# An antibody Fv against a bacterial ATP-binding protein

Our target was an ATP-binding protein from Pseudomonadota, possibly a single domain of it: MKETIMNTADMVIHVHPELDAQARTDLERKLMGHVGVDCAEFDHLPHPHSLMVKYDPDAVEGMELLQMVRKLDPVASMVGL

Our starting binder was this antibody Fv: VH: QVQLVQSGAEVKKPGSSVKVSCKASGGSLSKLFISWVRQAPGQGLEWMGWIDPLDGKTNYAQKFQGRVIITADESSNTAYMELNSLKSEDTAVYYCAKVYIVFDVDDRKFYPNIIGIWGQGTMVTVSS VL: DIVLTQTPLSLPVSLGDQASISCRSSQSVLDFDGDDTMHWYLQKPGQSPKLLIYKVSNRLSGVPDRFSGSGSGTDFTLKISRVEAEDLGVYFCSQTDASQLITFGAGTKLELK

Backbone model:
Amino acid sequence: MKETIMNTADMVIHVHPELDAQARTDLERKLMGHVGVDCAEFDHLPHPHSLMVKYDPDAVEGMELLQMVRKLDPVASMVGL
Amino acid sequence: QVQLVQSGAEVKKPGSSVKVSCKASGGSLSKLFISWVRQAPGQGLEWMGWIDPLDGKTNYAQKFQGRVIITADESSNTAYMELNSLKSEDTAVYYCAKVYIVFDVDDRKFYPNIIGIWGQGTMVTVSS
Amino acid sequence: DIVLTQTPLSLPVSLGDQASISCRSSQSVLDFDGDDTMHWYLQKPGQSPKLLIYKVSNRLSGVPDRFSGSGSGTDFTLKISRVEAEDLGVYFCSQTDASQLITFGAGTKLELK
């Protein structure tokens, strides 16, 4: 039996500024709809285009989540790469 | 992690109604669908319906159409299932569960995908 | 509605045995992305069901390697390569099809001989 410390990764994705409130909500729901995603939330001011994602890296890869965002915003990028 | 906490056990008479609550904690109710599933003693799982808490859209199993009402209240982060005209065969444990969802780009709608995290269950007993 | 037929309904085993549980759907369970939406749950006595495997073969985090899922079309299988005591309980298959209805198989009770 593998003894597991809580295995959670954080990722911040920078999304370009033309998303309206509905599109932001839809993107949060798309990410939350994937098994392994714990939290997907856009930040408030002053960083309203930063999407914070907490996920289980054993269940889903961060690049997979980024590609989901890129279906909506092809130039979305991970902050801190 | 989202957790689902359900209301306590209930004893009901035939012909009455029951309303079970399901409160989400650790996350917003509106980001995933909520499904209700019941299990009579010693029996299997029976899906009752789901709700999209964002817009209130529901889909019910044919067996429960006309008797079940599933609702969600975003302000209290709680979903509800009401079952009317109770009969003894409605005696069961009632579960709420979070349903992971997918987006269909062709019709631009969200759809249920996988039942994931389940509440602890609520025993409803219907007896005279 | 899609009907899921599980076999067997009761599966007595000794610890260490290999176990195999079948789930057959009455029609296709493909979603709009072309994924088979067949999922497997374990319910231990007195507990809520827990997701083990989603979309045929994907193990949820923390599910041991001895669990494997396979299948396509209308025929799906859950295998346990070496049954342990913690694996005992009732296994359910489940699906969500393009009509957005969710259905469950009747369950398979994995129990000691």
């Amino acid at each position: 039996m593998k003894e597991t410390i809580m295995n959670t990764a954080d990722m911040v994705i920078h999304v370009h500024p033309e998303l309206d409130a509905q599109a932001r909500t839809d993107l949060e729901r798309k990410l939350m709809g994937h098994v392994g995603v714990d939290c997907a939330e856009f930040d408030h001011l002053p960083h309203p285009h930063s999407l914070m994602v907490k996920y289980d890296p054993d269940a889903v890869e961060g690049m997979e989540l980024l590609q989901m965002v890129r279906k909506l915003d092809p130039v979305a990028s991970m902050v801190g790469l | 992690q989202v957790q689902l906490v359900q209301s306590g056990a209930e004893v009901k008479k035939p012909g009455s109604s029951v309303k079970v609550s399901c409160k989400a904690s650790g996350g917003s109710l509106s980001k995933l669908f909520i499904s209700w599933v019941r299990q009579a003693p010693g029996q299997g799982l029976e899906w009752m319906g789901w709700i999209d808490p964002l817009d209130g859209k529901t889909n019910y199993a044919q067996k429960f159409q006309g008797r079940v009402i599933i609702t969600a209240d975003e302000s209290s982060n709680t979903a509800y299932m009401e079952l009317n005209s109770l009969k003894s065969e409605d005696t069961a444990v009632y579960y709420c569960a979070k349903v992971y969802i997918v987006f269909d780009v062709d019709d631009r709608k969200f759809y249920p995908n996988i039942i994931g995290i389940w509440g602890q269950g609520t025993m409803v007993t219907v007896s005279s | 509605d899609i009907v899921l037929t599980q076999t067997p309904l009761s599966l007595p085993v000794s610890l260490g045995d290999q176990a195999s549980i079948s789930c057959r759907s009455s029609q296709s369970v493909l979603d709009f992305d072309g994924d088979d939406t067949m999922h497997w749950y374990l319910q231990k006595p007195g507990q809520s069901p827990k997701l083990l495997i989603y979309k045929v073969s994907n193990r949820l985090s923390g599910v041991p390697d001895r669990f494997s899922g396979s299948g396509s079309g209308t025929d799906f299988t859950l295998k346990i390569s070496r049954v342990e005591a913690e694996d005992l309980g009732v296994y359910f298959c489940s699906q969500t099809d393009a009509s957005q209805l969710i259905t469950f198989g009747a369950g398979t009770k994995l129990e000691l001989k």

I'll mark binder residues HC or LC, for heavy or light chain, numbered sequentially along each chain. Every structure and binding change here was predicted by computation; none was observed experimentally.

Let's begin with the site, which centred on a target helix carrying Asp26, Arg29, Lys30 and Met32. The HC loops gathered around this helix, and HC Asp52 formed a salt bridge with target Arg29. Beyond it, HC Tyr100 and LC Tyr54 both met target Val35 in a loop, while LC Ser61 hydrogen-bonded to target Asp56. Each candidate was built on the best design so far, which I'll call the working design.

## CDR-H1 and the light-chain edge

The first candidate, HC K31L, was inferior to the start by the score. HC Lys31 had formed salt bridges with target Glu28 and Glu41, hydrogen-bonded to the Ala40 backbone and rested against Met32. Leucine could supply none of the polar bonds, a plausible cost, but the new complex was modelled too uncertainly to check.

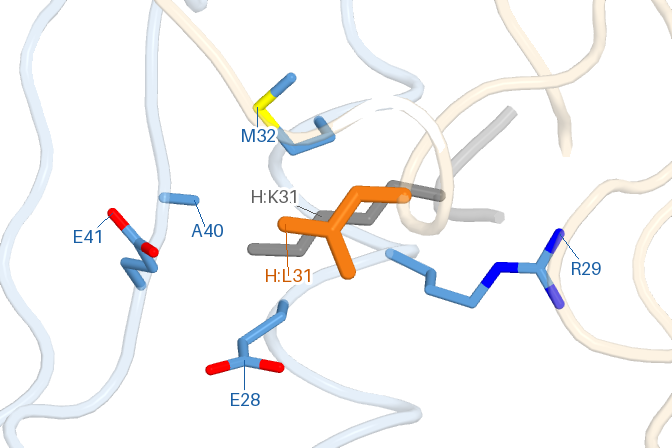
HC K31L near target Glu28, Met32, Ala40 and Glu41, with the old side chain gray, the new one orange and the target's residues blue. These views use one predicted model apiece and draw its polar contacts as dashes; some don't hold up in repeat predictions, and the text doesn't count them.

Combining HC F33L, LC Y54R and LC S61T had a negative predicted effect. The original residues had, respectively, grazed target Arg29, leaned on Val35 and bonded to Asp56. No reliable binding geometry emerged, so we couldn't blame any one substitution.

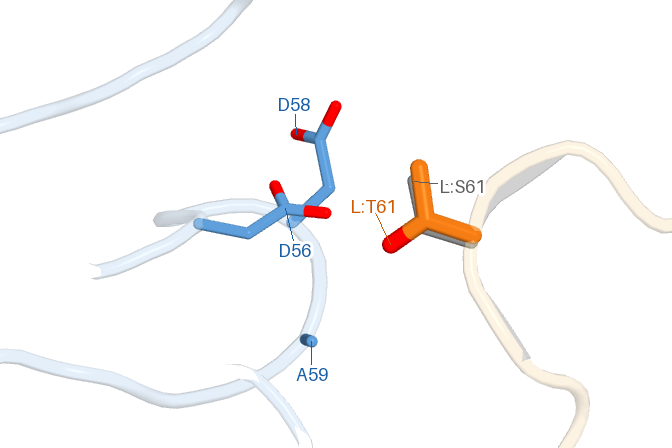
LC S61T, overlaid on the earlier design's pose, near target Asp56, Asp58 and Ala59.

HC S28K left predicted affinity essentially unchanged. In CDR-H1, the serine had made no lasting contact, and the lysine only brushed target Glu41. Although LC Leu52 picked up a contact with target Met1, the starting sequence remained our working design.

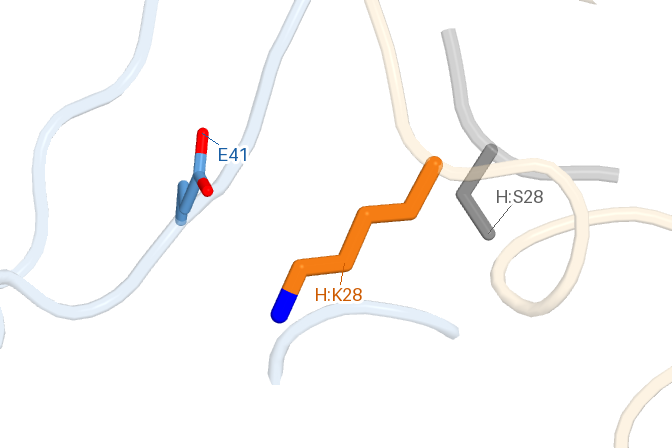
HC S28K beside target Glu41.

## CDR-H3 and the surroundings of target Arg29

HC V105Y together with LC F32I was expected to enhance affinity. In CDR-H3, the valine had lacked a steady contact, whereas the longer tyrosine just reached target Lys30 and Lys71. LC position 32, in CDR-L1, had no steady partner before or after. That pointed tentatively to the tyrosine, though it was never tested alone. Both substitutions entered the working design.

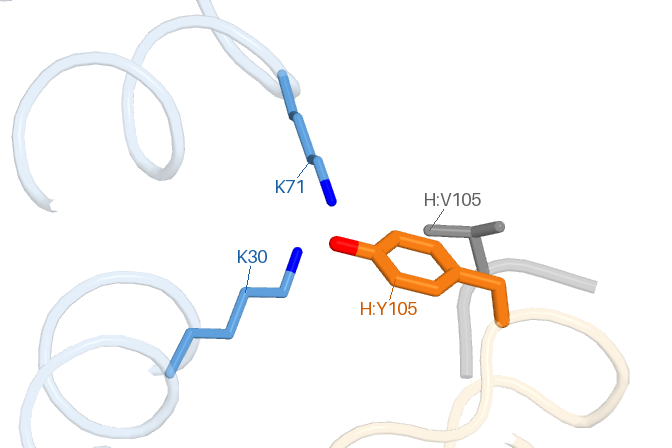
HC V105Y with target Lys30 and Lys71.

The next candidate combined HC K31L, L54Y and I101T, and it was far superior by the score. HC Leu31 gave up the lysine's bonds to target Glu28 and Ala40 and lay against Arg29 and Met32. In CDR-H2, HC Tyr54 kept the leucine's contacts with target Thr25 and Arg29, offering a flat ring of the kind that suits arginine. In CDR-H3, HC Thr101 exchanged packing against target Arg29 for a hydrogen bond between its own backbone and that of Gly33.

Elsewhere, HC Tyr105 settled against target Leu72 and bonded to the Met68 backbone, while HC Leu32 eased away from target Met32. Remember that K31L alone had been unfavorable: its companions may have outweighed its cost or changed how it fitted. All three substitutions were carried forward.

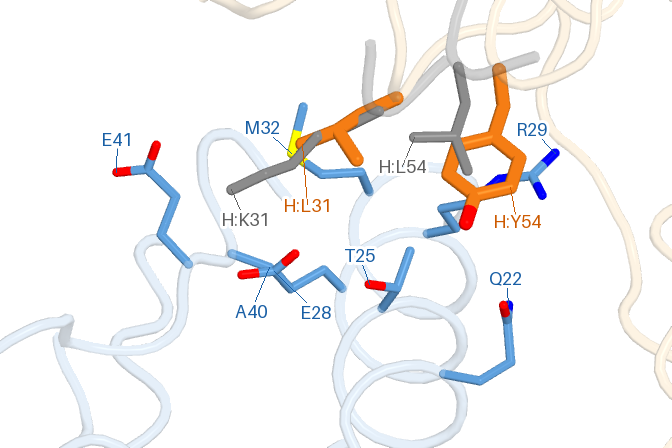
HC K31L and L54Y among target Gln22, Thr25, Glu28, Arg29 and Met32.

For HC Y54F with LC Y54R, the predicted effect was strongly negative. Yet HC Phe54 still lay against target Thr25 and Arg29, and LC Arg54 still met target Val35, so the contacts didn't explain the drop. Losing a hydroxyl, placing a charge beside a hydrophobic valine, or both might have been responsible.

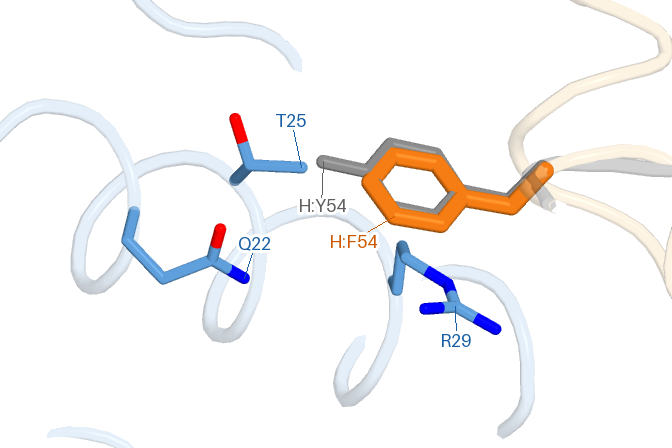
HC Y54F with target Gln22, Thr25 and Arg29.

HC F33Y, in CDR-H1, was expected to reduce affinity. Both rings only skimmed target Arg29, leaving no clear explanation. Perhaps the added hydroxyl had to shed water without finding a partner.

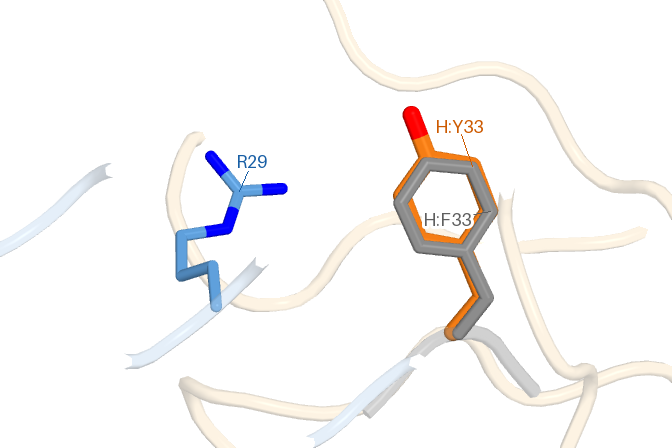
HC F33Y beside target Arg29.

HC Y100F, in CDR-H3, came out inferior by the score. Phenylalanine preserved the packing along target Gly33, His34 and Val35. The hydroxyl therefore seemed to contribute something these contacts didn't reveal, and the working design kept its tyrosine.

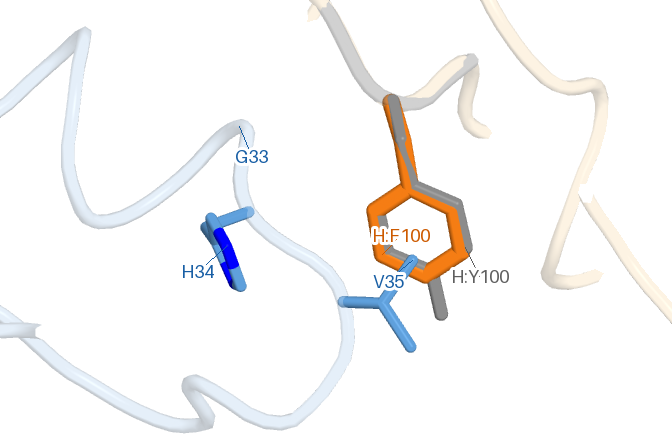
HC Y100F with target Gly33, His34 and Val35.

## The target's acidic residues and the Val35 loop

HC S28K came up again, and on this working design its predicted effect was positive. Neither serine nor lysine held a steady target contact. Longer-range attraction to target Glu41 was one possibility, but the earlier neutral result suggested that any benefit depended on the surrounding residues. The lysine was retained.

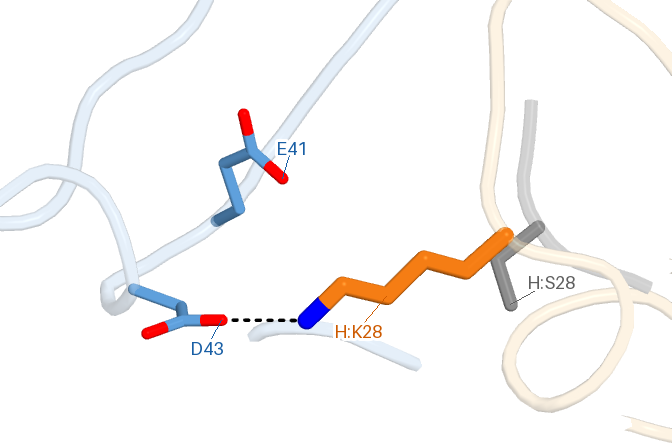
HC S28K near target Glu41 and Asp43.

A candidate pairing HC F103Y with LC L60E was inferior by the score. HC Phe103 had contacted target Asp26 and Lys30, and the tyrosine kept only Lys30. Its CDR-H3 neighbours suffered too: HC Tyr105 lost target Met68 and Leu72, and HC Arg108 lost a salt bridge to target Asp26. LC position 60 remained at the fringe of target Val35. A shifted CDR-H3 seemed the likelier cause, although the substitutions weren't separated.

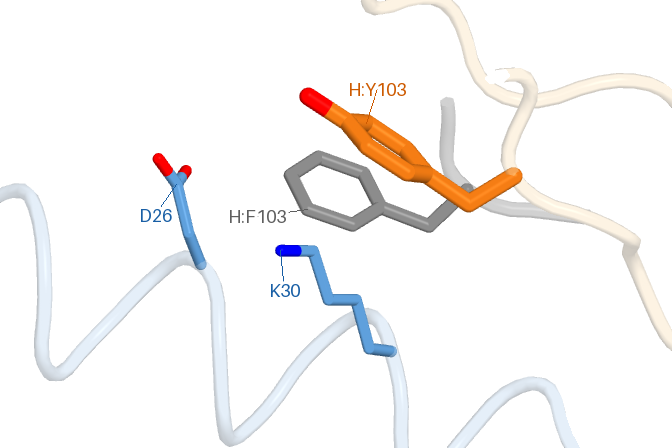
HC F103Y with target Asp26 and Lys30.

The framework substitution LC Y54E was expected to reduce affinity. Tyrosine had rested against target Val35, which glutamate hardly reached. Both earlier candidates with arginine here had also fared poorly, consistent with the valine preferring an uncharged, aromatic neighbour.

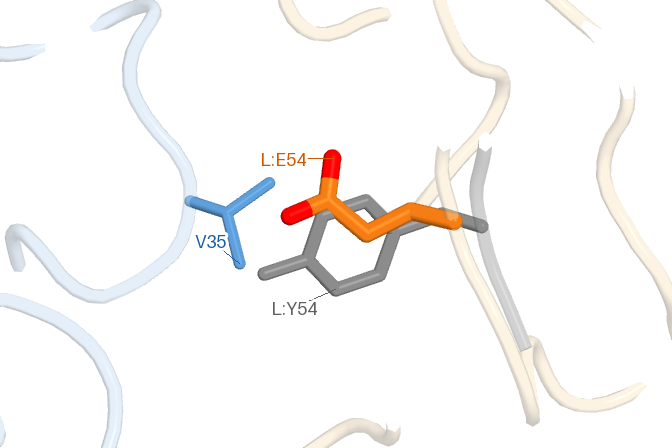
LC Y54E beside target Val35.

HC L32M with LC S61E had a large negative predicted effect. Methionine, like leucine, made only glancing contact with target Met32. In CDR-L2, glutamate lost the serine's hydrogen bond to target Asp56 and pressed against Asp58. Repulsion between those acids was a reasonable suspect, and new contacts between HC Tyr105 and target Lys30 didn't compensate.

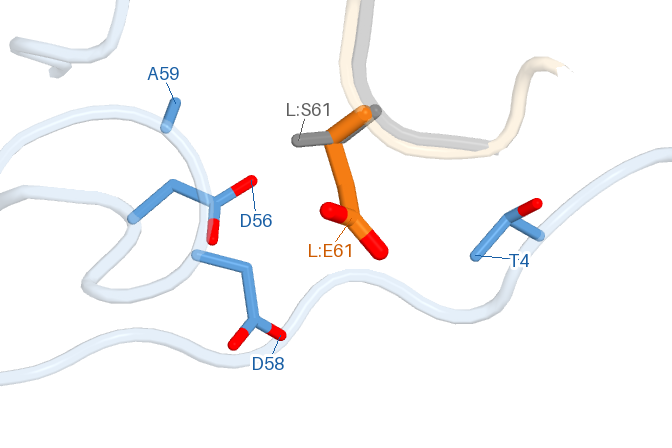
LC S61E among target Thr4, Asp56, Asp58 and Ala59.

## Along the central target helix

With HC L32I and LC L101R, the candidate was superior by the score. Isoleucine packed against target Met32 where leucine had only grazed it, and HC Lys28 now reached target Glu41. LC position 101, in CDR-L3, made no stable contact in either form. Branching nearer the backbone may have let isoleucine fit better than leucine or methionine, though an indirect contribution from the arginine remained possible. Both joined the working design.

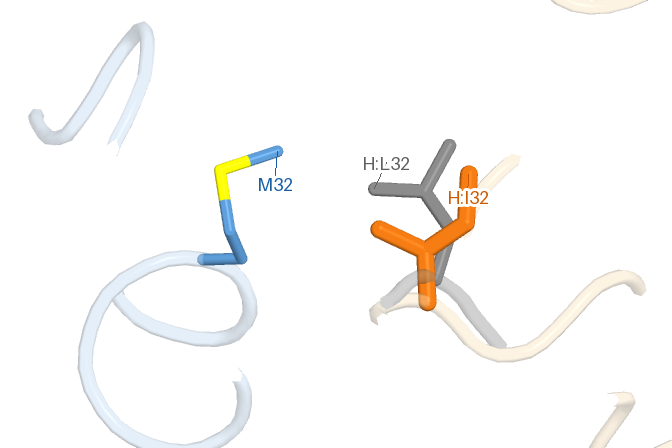
HC L32I beside target Met32.

HC G27Y plus HC R108Y was expected to reduce affinity. HC Tyr27 gained contact with target Met32, and HC Tyr105 bonded to target Lys30. However, HC Tyr108 kept neither the arginine's salt bridge to target Asp26 nor its packing with Leu72. HC Lys28 also let go of target Glu41, and HC Phe103 of target Asp26. The losses apparently outweighed the gains.

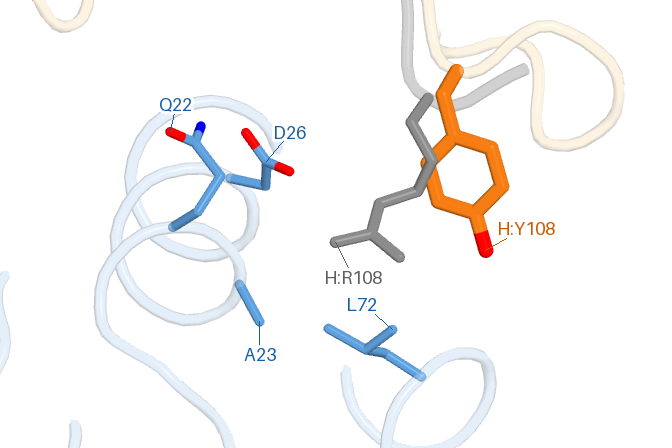
HC R108Y with target Gln22, Ala23, Asp26 and Leu72.

The combination of HC K28Q and HC D52Y was far inferior by the score. HC Lys28 had touched target Glu41, and HC Asp52 had paired with target Arg29; afterwards, the binder couldn't be placed with confidence. Replacing a central salt bridge with a bulky ring was a plausible cause, but the glutamine may have contributed.

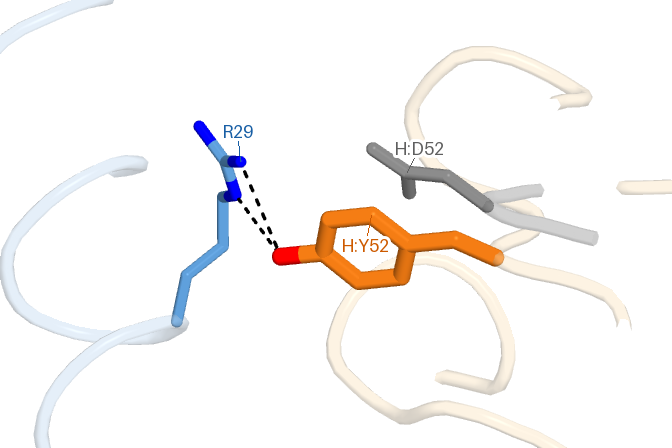
HC D52Y beside target Arg29.

## The whole interface

The best design overall carried HC S28K, K31L, L32I, L54Y, I101T and V105Y, with LC F32I and L101R. It was far superior to the start by the score, and its interface was confidently predicted.

Its sequence was: VH: QVQLVQSGAEVKKPGSSVKVSCKASGGKLSLIFISWVRQAPGQGLEWMGWIDPYDGKTNYAQKFQGRVIITADESSNTAYMELNSLKSEDTAVYYCAKVYTVFDYDDRKFYPNIIGIWGQGTMVTVSS VL: DIVLTQTPLSLPVSLGDQASISCRSSQSVLDIDGDDTMHWYLQKPGQSPKLLIYKVSNRLSGVPDRFSGSGSGTDFTLKISRVEAEDLGVYFCSQTDASQRITFGAGTKLELK

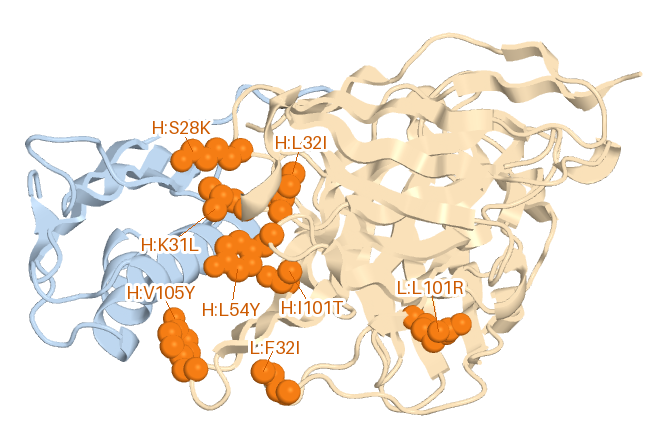
The final complex, with the target pale blue, the binder pale orange and side chains that differ from the start as orange spheres.

So what did this target want? Along its helix, the predictions favored hydrophobic packing supported by matched charges. Aliphatic HC Leu31 and Ile32 covered target Met32, while aromatic HC Tyr54, Phe103 and Phe110 lay along the stretch from target Thr25 to Lys30. Acidic HC Asp52 paired with target Arg29, and basic HC Arg108 with target Asp26. HC Tyr54 also hydrogen-bonded to target Gln22 in the final model.

Around that core, they favored HC Tyr100 and LC Tyr54 against target Val35, HC Thr101 with its backbone bond to target Gly33, and HC Tyr105 reaching target Met68, Lys71 and Leu72. The edges suited a basic HC Lys28 near target Glu41 and a small, polar LC Ser61 at target Asp56.

The predictions argued against charge at LC 54, an acid at LC 61, and replacing HC Asp52 or Arg108. They also discouraged swapping phenylalanine and tyrosine at HC 33, 54, 100 and 103. Many of these lessons came from combined substitutions, so treat them as inferences and judge each residue alongside its neighbours.